# Substitutions in a minibinder modelled against a ribonuclease P protein

The starting design is a 75-residue minibinder, largely helical with a short strand near its C terminus. It is modelled on the protein component of ribonuclease P from Ignavibacteria.

Target sequence: MLLKTDNKHKRKLKSKKAIEEIFNSGKVVYSPDKKYRAHYLLHSNTDEFGVKFSVAVSKKAGNAVWRNRVKRLIRETNRLCNKELNDCCLQNKVELKIVFATNKINEKNSRKISLTDTQPPIEEILKRIKSGITSS

Starting binder sequence: QSLFLFALEAVVNENPNDVAEGLGVSKEELDEIIFAESISPKEIERIKKGLEKKGLLEKLENFQIDVLFDEEDDQ

Folding the sequences together gives this model.
Amino acid sequence: MLLKTDNKHKRKLKSKKAIEEIFNSGKVVYSPDKKYRAHYLLHSNTDEFGVKFSVAVSKKAGNAVWRNRVKRLIRETNRLCNKELNDCCLQNKVELKIVFATNKINEKNSRKISLTDTQPPIEEILKRIKSGITSS
Amino acid sequence: QSLFLFALEAVVNENPNDVAEGLGVSKEELDEIIFAESISPKEIERIKKGLEKKGLLEKLENFQIDVLFDEEDDQ
């Protein structure tokens, strides 16, 4: 099954392939409330250590306004909460690539989503990913 | 593949009753399928056949995502 994105990503073919690699070869973790997921992949043979991330939302989950709001909220949450994970990646000299995604939420059932809604589940996802790095 | 599970979840969210009926499962069993950490090729083919019976296979195959990269925050 091939990843399909809109045409504005034509300049970013290597970024599309990076996301496809994460989905094909990476691990998945779900938030405890099942509203969010993260697909992630670790690399240790790279010059760039730390957390790199993207946010993916199904085009069918809502209109463009809703999708943009959700993507930006998840990005903001990750930026507020990923310091410990980023430091862990730097200390262990690994690059961690994460694709955050929605799970079971859409415009119909989550019209008024906010940072209060996104922060606890995303923090738990980040903690679980960190535990996977340190336990190996 | 985890991309298949993401695409399946999107179809389920839009069409939960039809997907459950096409697969012959309860809604609780459907949740267990879409929250799996992995899925076998045999199970993928069984799900595709169930979706085809309900006319939903094309929606699965035409699954699209909207992506925000960290460096695209202003546009």

The binder's first helix lies across target Phe23, Arg37, Ala56 and Ala101, and its third helix reaches target Lys104. Its strand, residues 65 to 69, pairs with the target backbone at Val55 and Val57, while nearby acidic side chains meet target lysines and arginines.

All structures and binding changes here come from a computational model's assessment of predicted interfaces, not from measurement. Each mutant carries substitutions in the binder and is compared with the template, the leading design at that point.

## 1. p.Ser2Arg, p.Asn13Phe, p.Phe35Leu and p.Gln64Gly

This mutant is strongly disfavored by the calculation and cannot be placed reliably on the target. In the template, Ser2 hydrogen-bonds to target Phe23 and His39, Asn13 grazes the Lys104 loop, Phe35 rests against that loop, and Gln64 bonds to the Lys59 backbone. Arginine may be too long for its site, and glycine may loosen the approach to the strand, but the four effects cannot be separated.

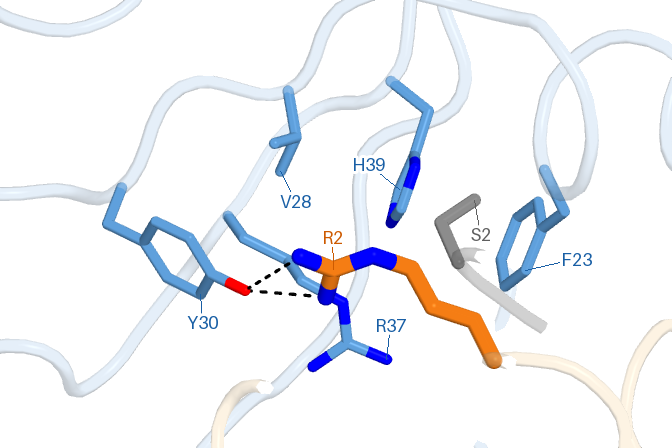
Binder p.Ser2Arg near target Phe23, Arg37 and His39, with the old side chain gray, the new one orange and target residues blue. Throughout, dashed lines are the polar contacts of just the one model drawn; the text goes by what most predictions agree on, which may be fewer bonds.

## 2. p.Ile65Thr

The mutant underperforms in silico by a wide margin. Ile65 begins the binder strand and contacts target Leu3 and Ala56; with threonine, the binding mode becomes uncertain. Threonine keeps the branched shape but is smaller and more polar, which suggests a need for nonpolar bulk here.

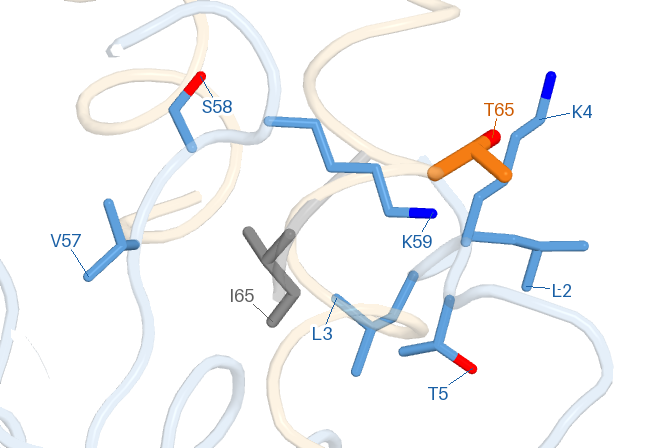
Binder p.Ile65Thr, overlaid on the template's pose, with target Leu3, Val57 and Ser58.

## 3. p.Leu3Lys, p.Phe6Tyr, p.Asp66Glu and p.Glu72Asp

Together these substitutions are far inferior by the score, and no dependable complex emerges. Binder Leu3 and Phe6 normally cover target Phe23, while Asp66 forms salt bridges with target Arg67 and Lys71, and Glu72 with Lys12. The mutant brings polar groups to a hydrophobic patch and changes the reach of both acids; any of these could be responsible.

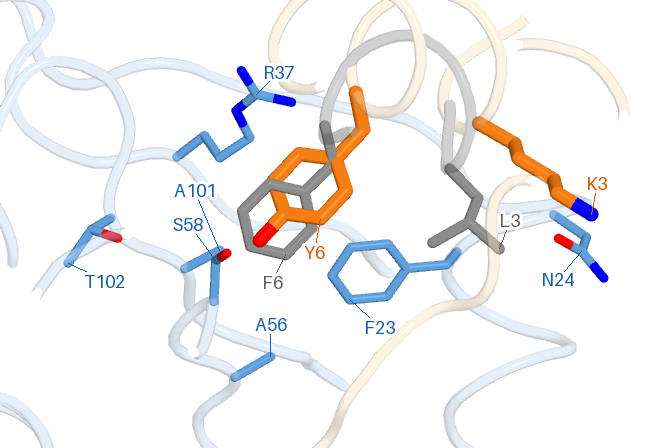
Binder p.Phe6Tyr and p.Leu3Lys with target Phe23, Arg37, Ala56 and Ala101.

## 4. p.Glu37Tyr

This mutant is predicted to bind more weakly than the template. Glu37, in a binder loop, only brushes target Val28, and the tyrosine version has no well-defined placement. So faint a contact does not explain the loss, although removing an acid may be unhelpful against this basic target.

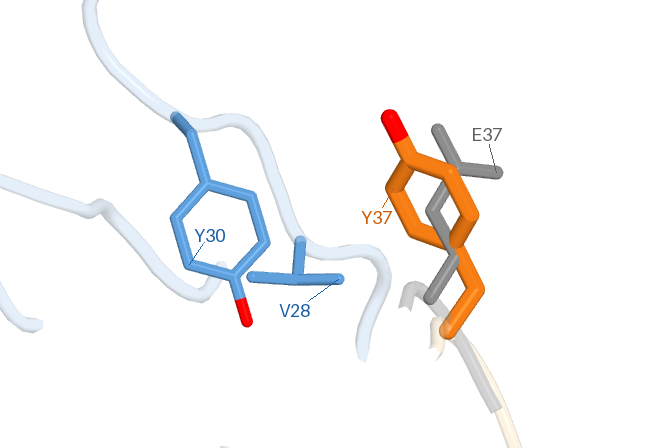
Binder p.Glu37Tyr beside target Val28 and Tyr30.

## 5. p.Ala10His

The calculation disfavors histidine at this position. Ala10 sits on the first helix, just within reach of target Ser58. The mutant's position on the target is unresolved, but a plausible inference is that the gap suits a small side chain and cannot hold a ring.

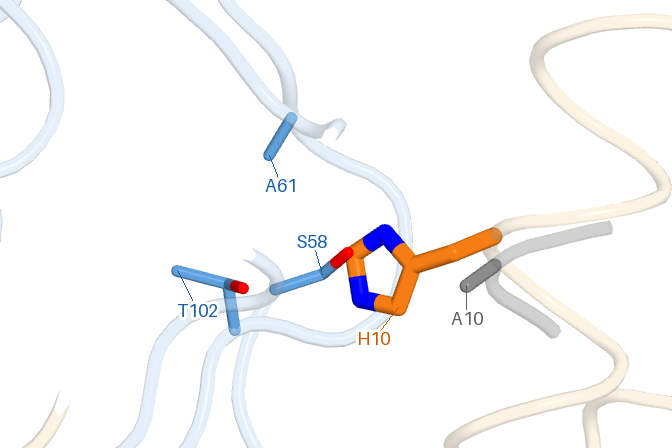
Binder p.Ala10His with target Ser58, Ala61 and Thr102.

## 6. p.Ala36Pro, p.Asn62Gln, p.Phe63His and p.Ile65Asp

Predicted binding is much weaker, and the model settles on no trustworthy arrangement. In the template, the Ala36 backbone bonds to target Tyr30, Asn62 skims Lys4, Phe63 leans on Ser58, and Ile65 meets target Leu3 and Ala56. Proline restricts the backbone, and aspartate puts charge in a nonpolar site. The latter fits the threonine result, though it is not isolated here.

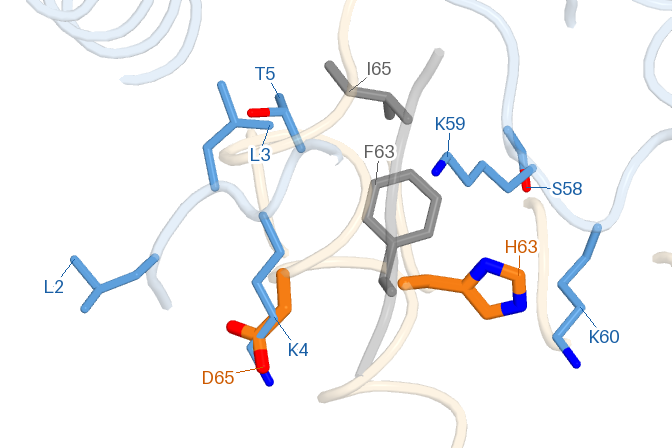
Binder p.Ile65Asp and p.Phe63His, superimposed on the template's pose, near target Leu3, Ser58 and Lys59.

## 7. p.Phe69Ser

The serine mutant is inferior by the score. Phe69 ends the binder strand, its ring lying against target Lys12, Ser15, Ile19 and Ser54. No reliable geometry is obtained with serine, which is probably too small to cover this surface.

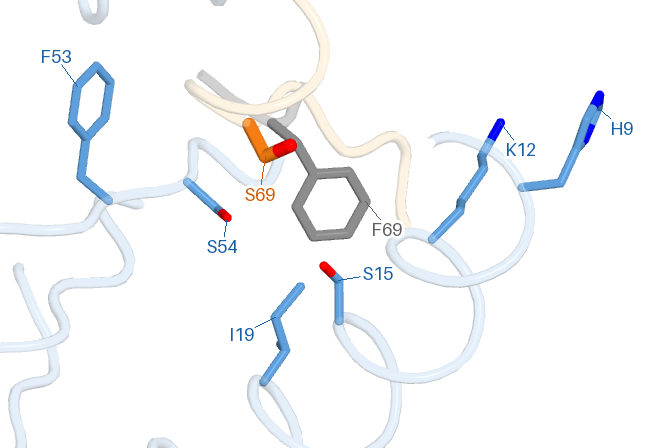
Binder p.Phe69Ser among target Lys12, Ser15, Ile19 and Ser54.

## 8. p.Ile65Asn

Asparagine is heavily disfavored by the calculation. The isoleucine's contacts with target Leu3 and Ala56 give way to an uncertain pose. Asparagine is uncharged and of similar size, so polarity seems enough to disturb this site, perhaps aided by its poor strand propensity.

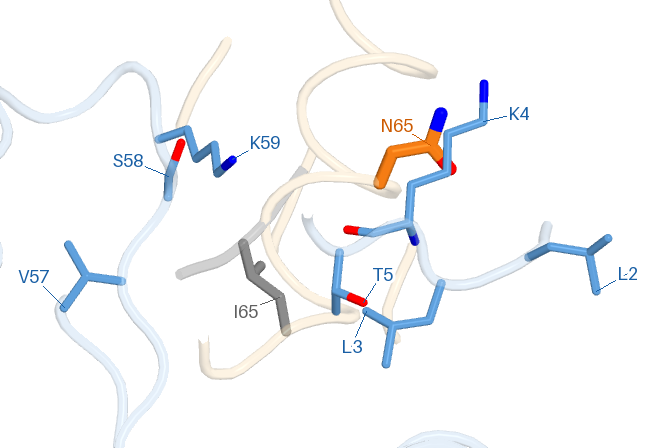
Binder p.Ile65Asn, mapped onto the template's pose, with target Leu3, Val57 and Ser58.

## 9. p.Asn62Glu

In silico, this mutant underperforms severely and lacks a credible docked position. Asn62, at the end of the binder's fifth helix, has only a glancing contact with target Lys4, which leaves the size of the effect unexplained. A nearby lysine evidently does not guarantee that an added acid helps.

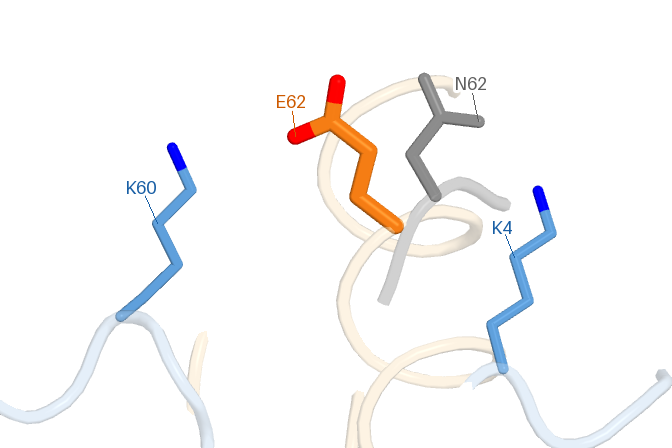
Binder p.Asn62Glu in the template's pose, near target Lys4 and Lys60.

## 10. p.Leu60Glu

The mutant is predicted to bind far more weakly, with its orientation left in doubt. Leu60, also in the fifth helix, scarcely reaches target Met1. That contact cannot account for the result; the leucine may instead support the binder's own fold, which a charge could upset.

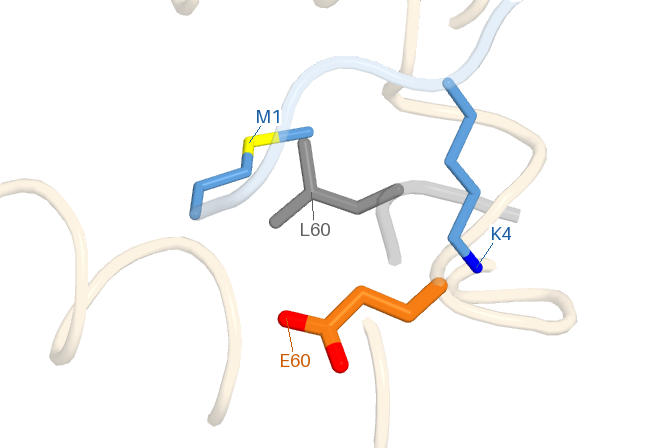
Binder p.Leu60Glu, overlaid on the template's pose, with target Met1 and Lys4.

## 11. p.Asp66Trp

By the score, tryptophan is greatly inferior to aspartate. Asp66 pairs with the backbone of target Val57 and forms salt bridges with Arg67 and Lys71. The mutant yields no convincing complex, probably because a bulky neutral ring cannot replace a compact acid between these positive charges.

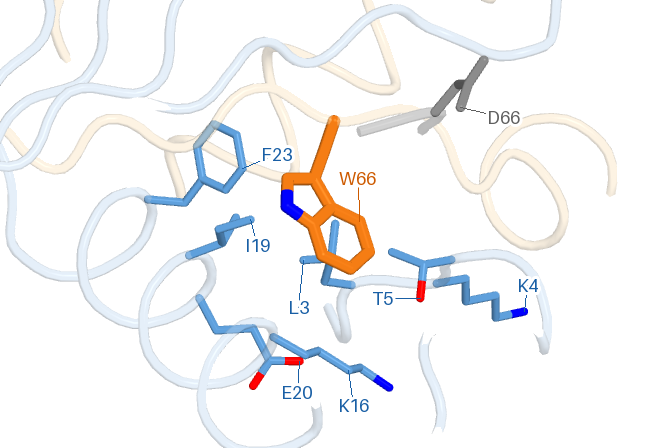
Binder p.Asp66Trp, superimposed on the template's pose, with target Lys16, Ile19 and Phe23.

## 12. p.Asn13Met

This mutant outperforms the template in silico. Asn13, on the first helix, is only marginally in contact with target Lys104, Ile105 and Asn106, whereas methionine settles against Lys104. Its flexible nonpolar chain plausibly suits the hydrocarbon stem of the lysine. Binder Phe6 also gains contact with target Val57. The mutant becomes the template.

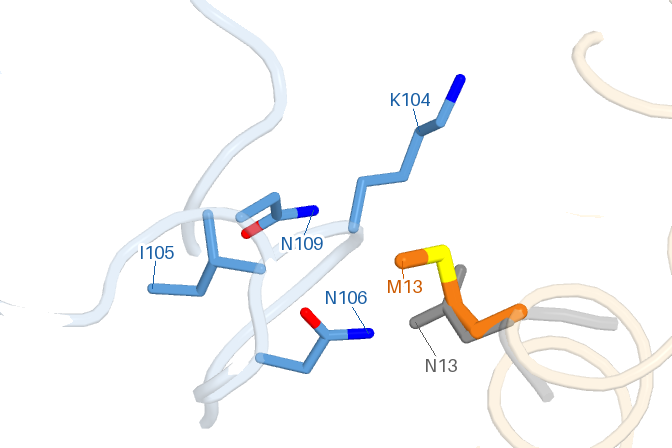
Binder p.Asn13Met beside target Lys104, Ile105 and Asn106.

## 13. p.Phe6Trp

The calculation strongly disfavors the larger ring. Tryptophan touches the same target residues as phenylalanine: Phe23, Arg37, Ala56, Val57 and Ala101. However, binder Ser2, despite now leaning on Phe23, loses its backbone-to-backbone bond there and its hydrogen bond to His39, and binder Glu9 leaves target Asn103. The extra bulk may be displacing the first helix.

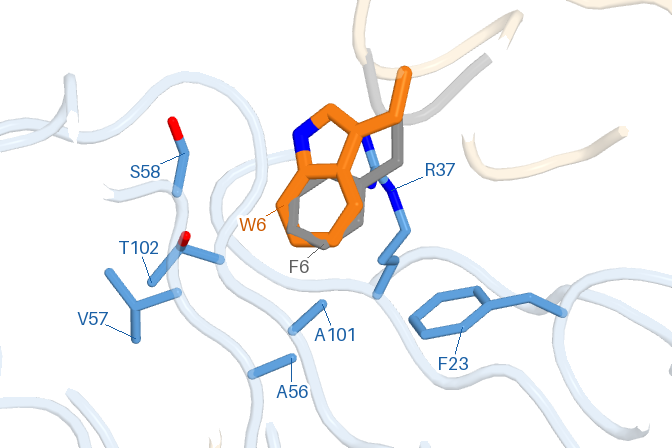
Binder p.Phe6Trp surrounded by target Phe23, Arg37, Ala56, Val57 and Ala101.

## 14. p.Phe35Lys, p.Glu37Ala, p.Ile65Val and p.Phe69Met

This combination falls far below the template by the score and has no secure placement. In the template, Phe35 contacts target Tyr30, Lys34, Asn103 and Lys104, and Glu37 grazes Val28. Ile65 lies against target Phe23 and Ala56, and Phe69 against Ser15, Ile19 and Ser54. A lysine among target lysines and reduced bulk along the strand are both plausible, untested causes.

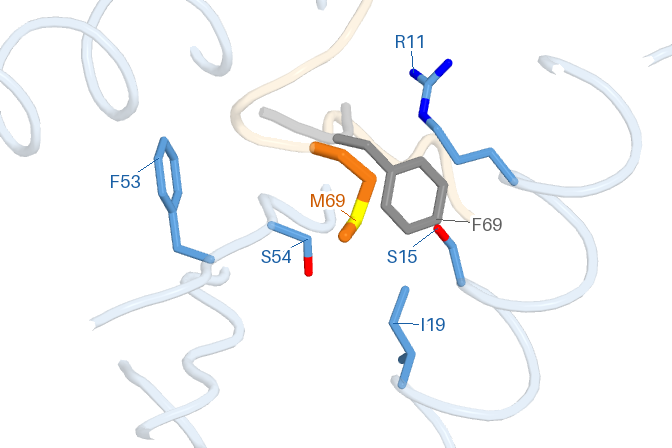
Binder p.Phe69Met with target Ser15, Ile19 and Ser54.

## 15. p.Val67Thr

Predicted binding is weaker with threonine. This mid-strand residue retains valine's contact with target Ile19 and adds a backbone hydrogen bond to Lys71, while binder Asp74 gains a salt bridge with target Arg75. Against that, Ser2 loses its backbone pairing with target Phe23 and its bond to His39, and Glu9 parts from Asn103. A hydroxyl beside Ile19 may cost more than the new contacts return.

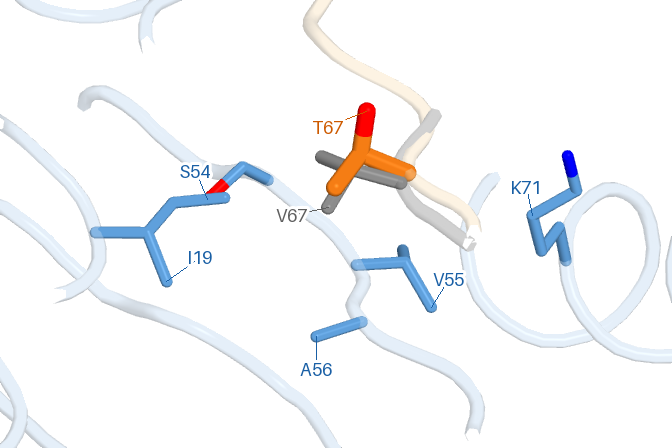
Binder p.Val67Thr near target Ile19, Val55, Ala56 and Lys71.

## 16. p.Gln1Pro, p.Ser2Thr, p.Ile65Tyr and p.Glu71Gln

The calculation favors this mutant over the template. Thr2 preserves serine's hydrogen bonds to target Phe23 and His39, and adds close contact with Val28 and His39, presumably through its methyl group. Tyr65 rests on target Phe23, supplying aromatic bulk, though isoleucine's contact with Ala56 is absent in this model. Pro1, like glutamine, only brushes the target, and neither residue at position 71 engages it steadily.

Elsewhere, binder Phe6 reaches target Ser58, Asp66 reaches Lys59, and the Phe69 backbone bonds to Arg75. No single substitution can be credited, and all four pass into the new template.

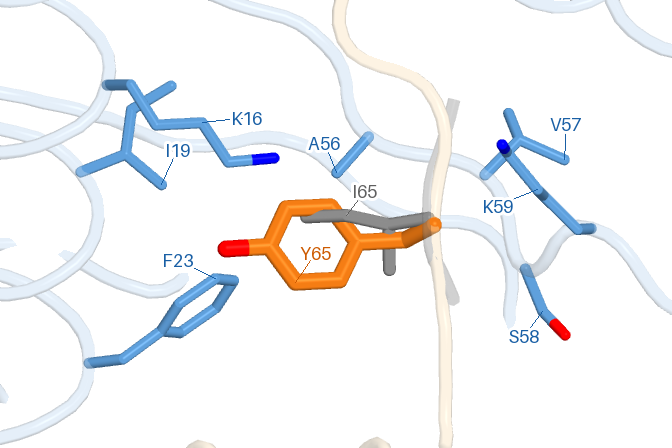
Binder p.Ile65Tyr with target Ile19, Phe23 and Ala56.

## 17. p.Phe35Asn

The asparagine mutant is predicted to bind more tightly. Phe35, on the third helix, lies against target Lys34 and Lys104. Asparagine keeps the Lys34 contact, gives up Lys104 and forms a hydrogen bond to Asn103. This polar edge of the target seems better served by a neutral amide than by a ring. The substitution is carried forward.

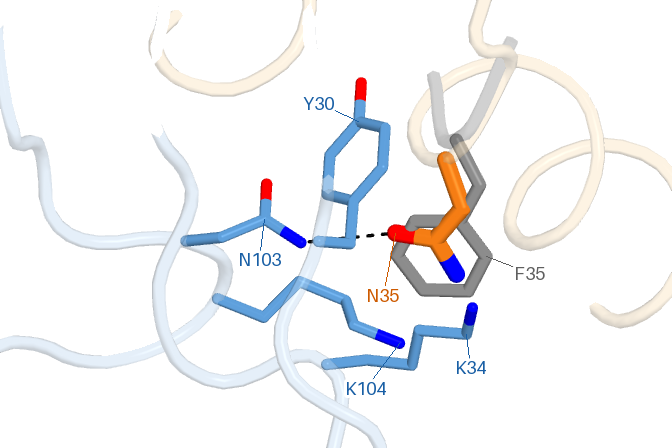
Binder p.Phe35Asn with target Lys34, Asn103 and Lys104.

## 18. p.Ala10Ser

The mutant is about level with the template in silico. Serine turns alanine's faint contact with target Ser58 into a hydrogen bond, and binder Glu14 comes against target Lys60. The new bond may merely replace one with water. Unlike histidine, this small residue is tolerated, but the template keeps alanine.

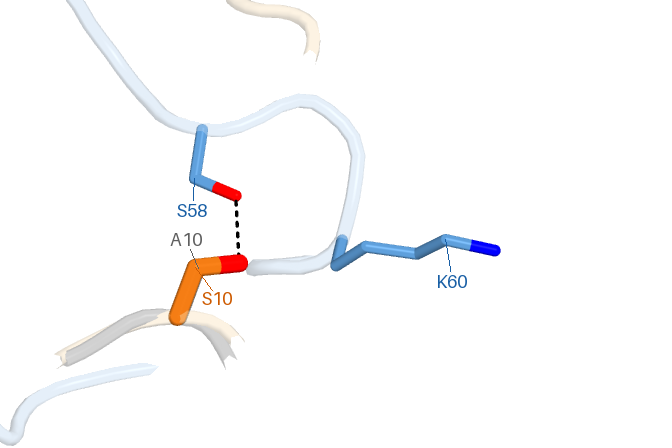
Binder p.Ala10Ser near target Ser58 and Lys60.

## 19. p.Glu14Gln, p.Glu37Ala, p.Leu68His and p.Gln71Asn

This set underperforms the template in silico and is not retained. Gln14 bonds to the backbone of target Lys60, which glutamate only skims, but Ala37 loses glutamate's contact with target Tyr30. His68 keeps the strand pairing with target Val55 and hydrogen-bonds to Arg75, yet lacks leucine's contacts with Lys71 and Arg72. Both the backbone bond from position 71 and the salt bridge from Asp70 to target Arg79 disappear. These losses plausibly outweigh the gains, though their shares are unknown.

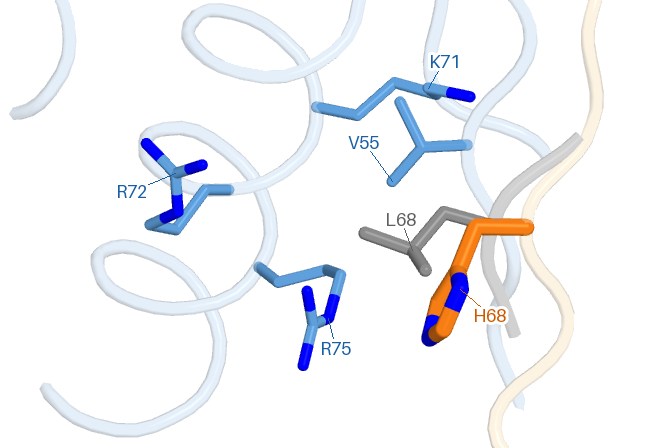
Binder p.Leu68His with target Val55, Lys71, Arg72 and Arg75.

## The final design and what the target favors

The best design overall is mutant 17, carrying p.Gln1Pro, p.Ser2Thr, p.Asn13Met, p.Phe35Asn, p.Ile65Tyr and p.Glu71Gln. It is far superior to the starting design by the score, and its interface is predicted with confidence.

Final binder sequence: PTLFLFALEAVVMENPNDVAEGLGVSKEELDEIINAESISPKEIERIKKGLEKKGLLEKLENFQYDVLFDQEDDQ

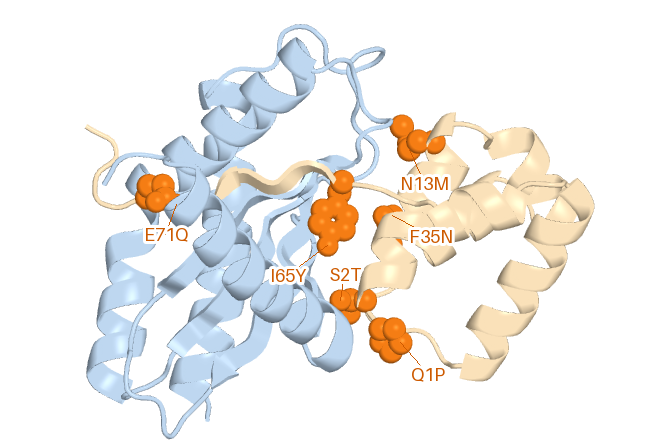
The final complex, with the target pale blue, the binder pale orange and side chains that differ from the start as orange spheres.

The predictions favor a binder that pairs a strand with target Val55 and Val57 and covers the patch around Ile19, Phe23 and Ala56. Binder Leu3, Phe6, Tyr65, Val67 and Phe69 provide that cover in the final model. Position 6 prefers phenylalanine to tryptophan, position 65 suits a bulky hydrophobic or aromatic residue, and positions 67 and 69 fare better with valine and phenylalanine than with threonine and serine.

The target's basic residues are met by specifically placed binder acids: Asp66 with Arg67 and Lys71, Asp70 with Arg79, Asp74 with Arg75, and Asp31 with Lys104. Binder Leu68 and Met13 add nonpolar contact with lysine and arginine side chains. The modelled margins suit a small hydroxyl-bearing residue at binder position 2, alanine or serine at 10, and asparagine at 35.

The calculations argue against small polar residues on the strand's hydrophobic face, larger rings at positions 6, 10, 37 and 66, and glutamate at 60 or 62. An added hydrogen bond does not by itself signal tighter predicted binding, particularly when established contacts are lost elsewhere.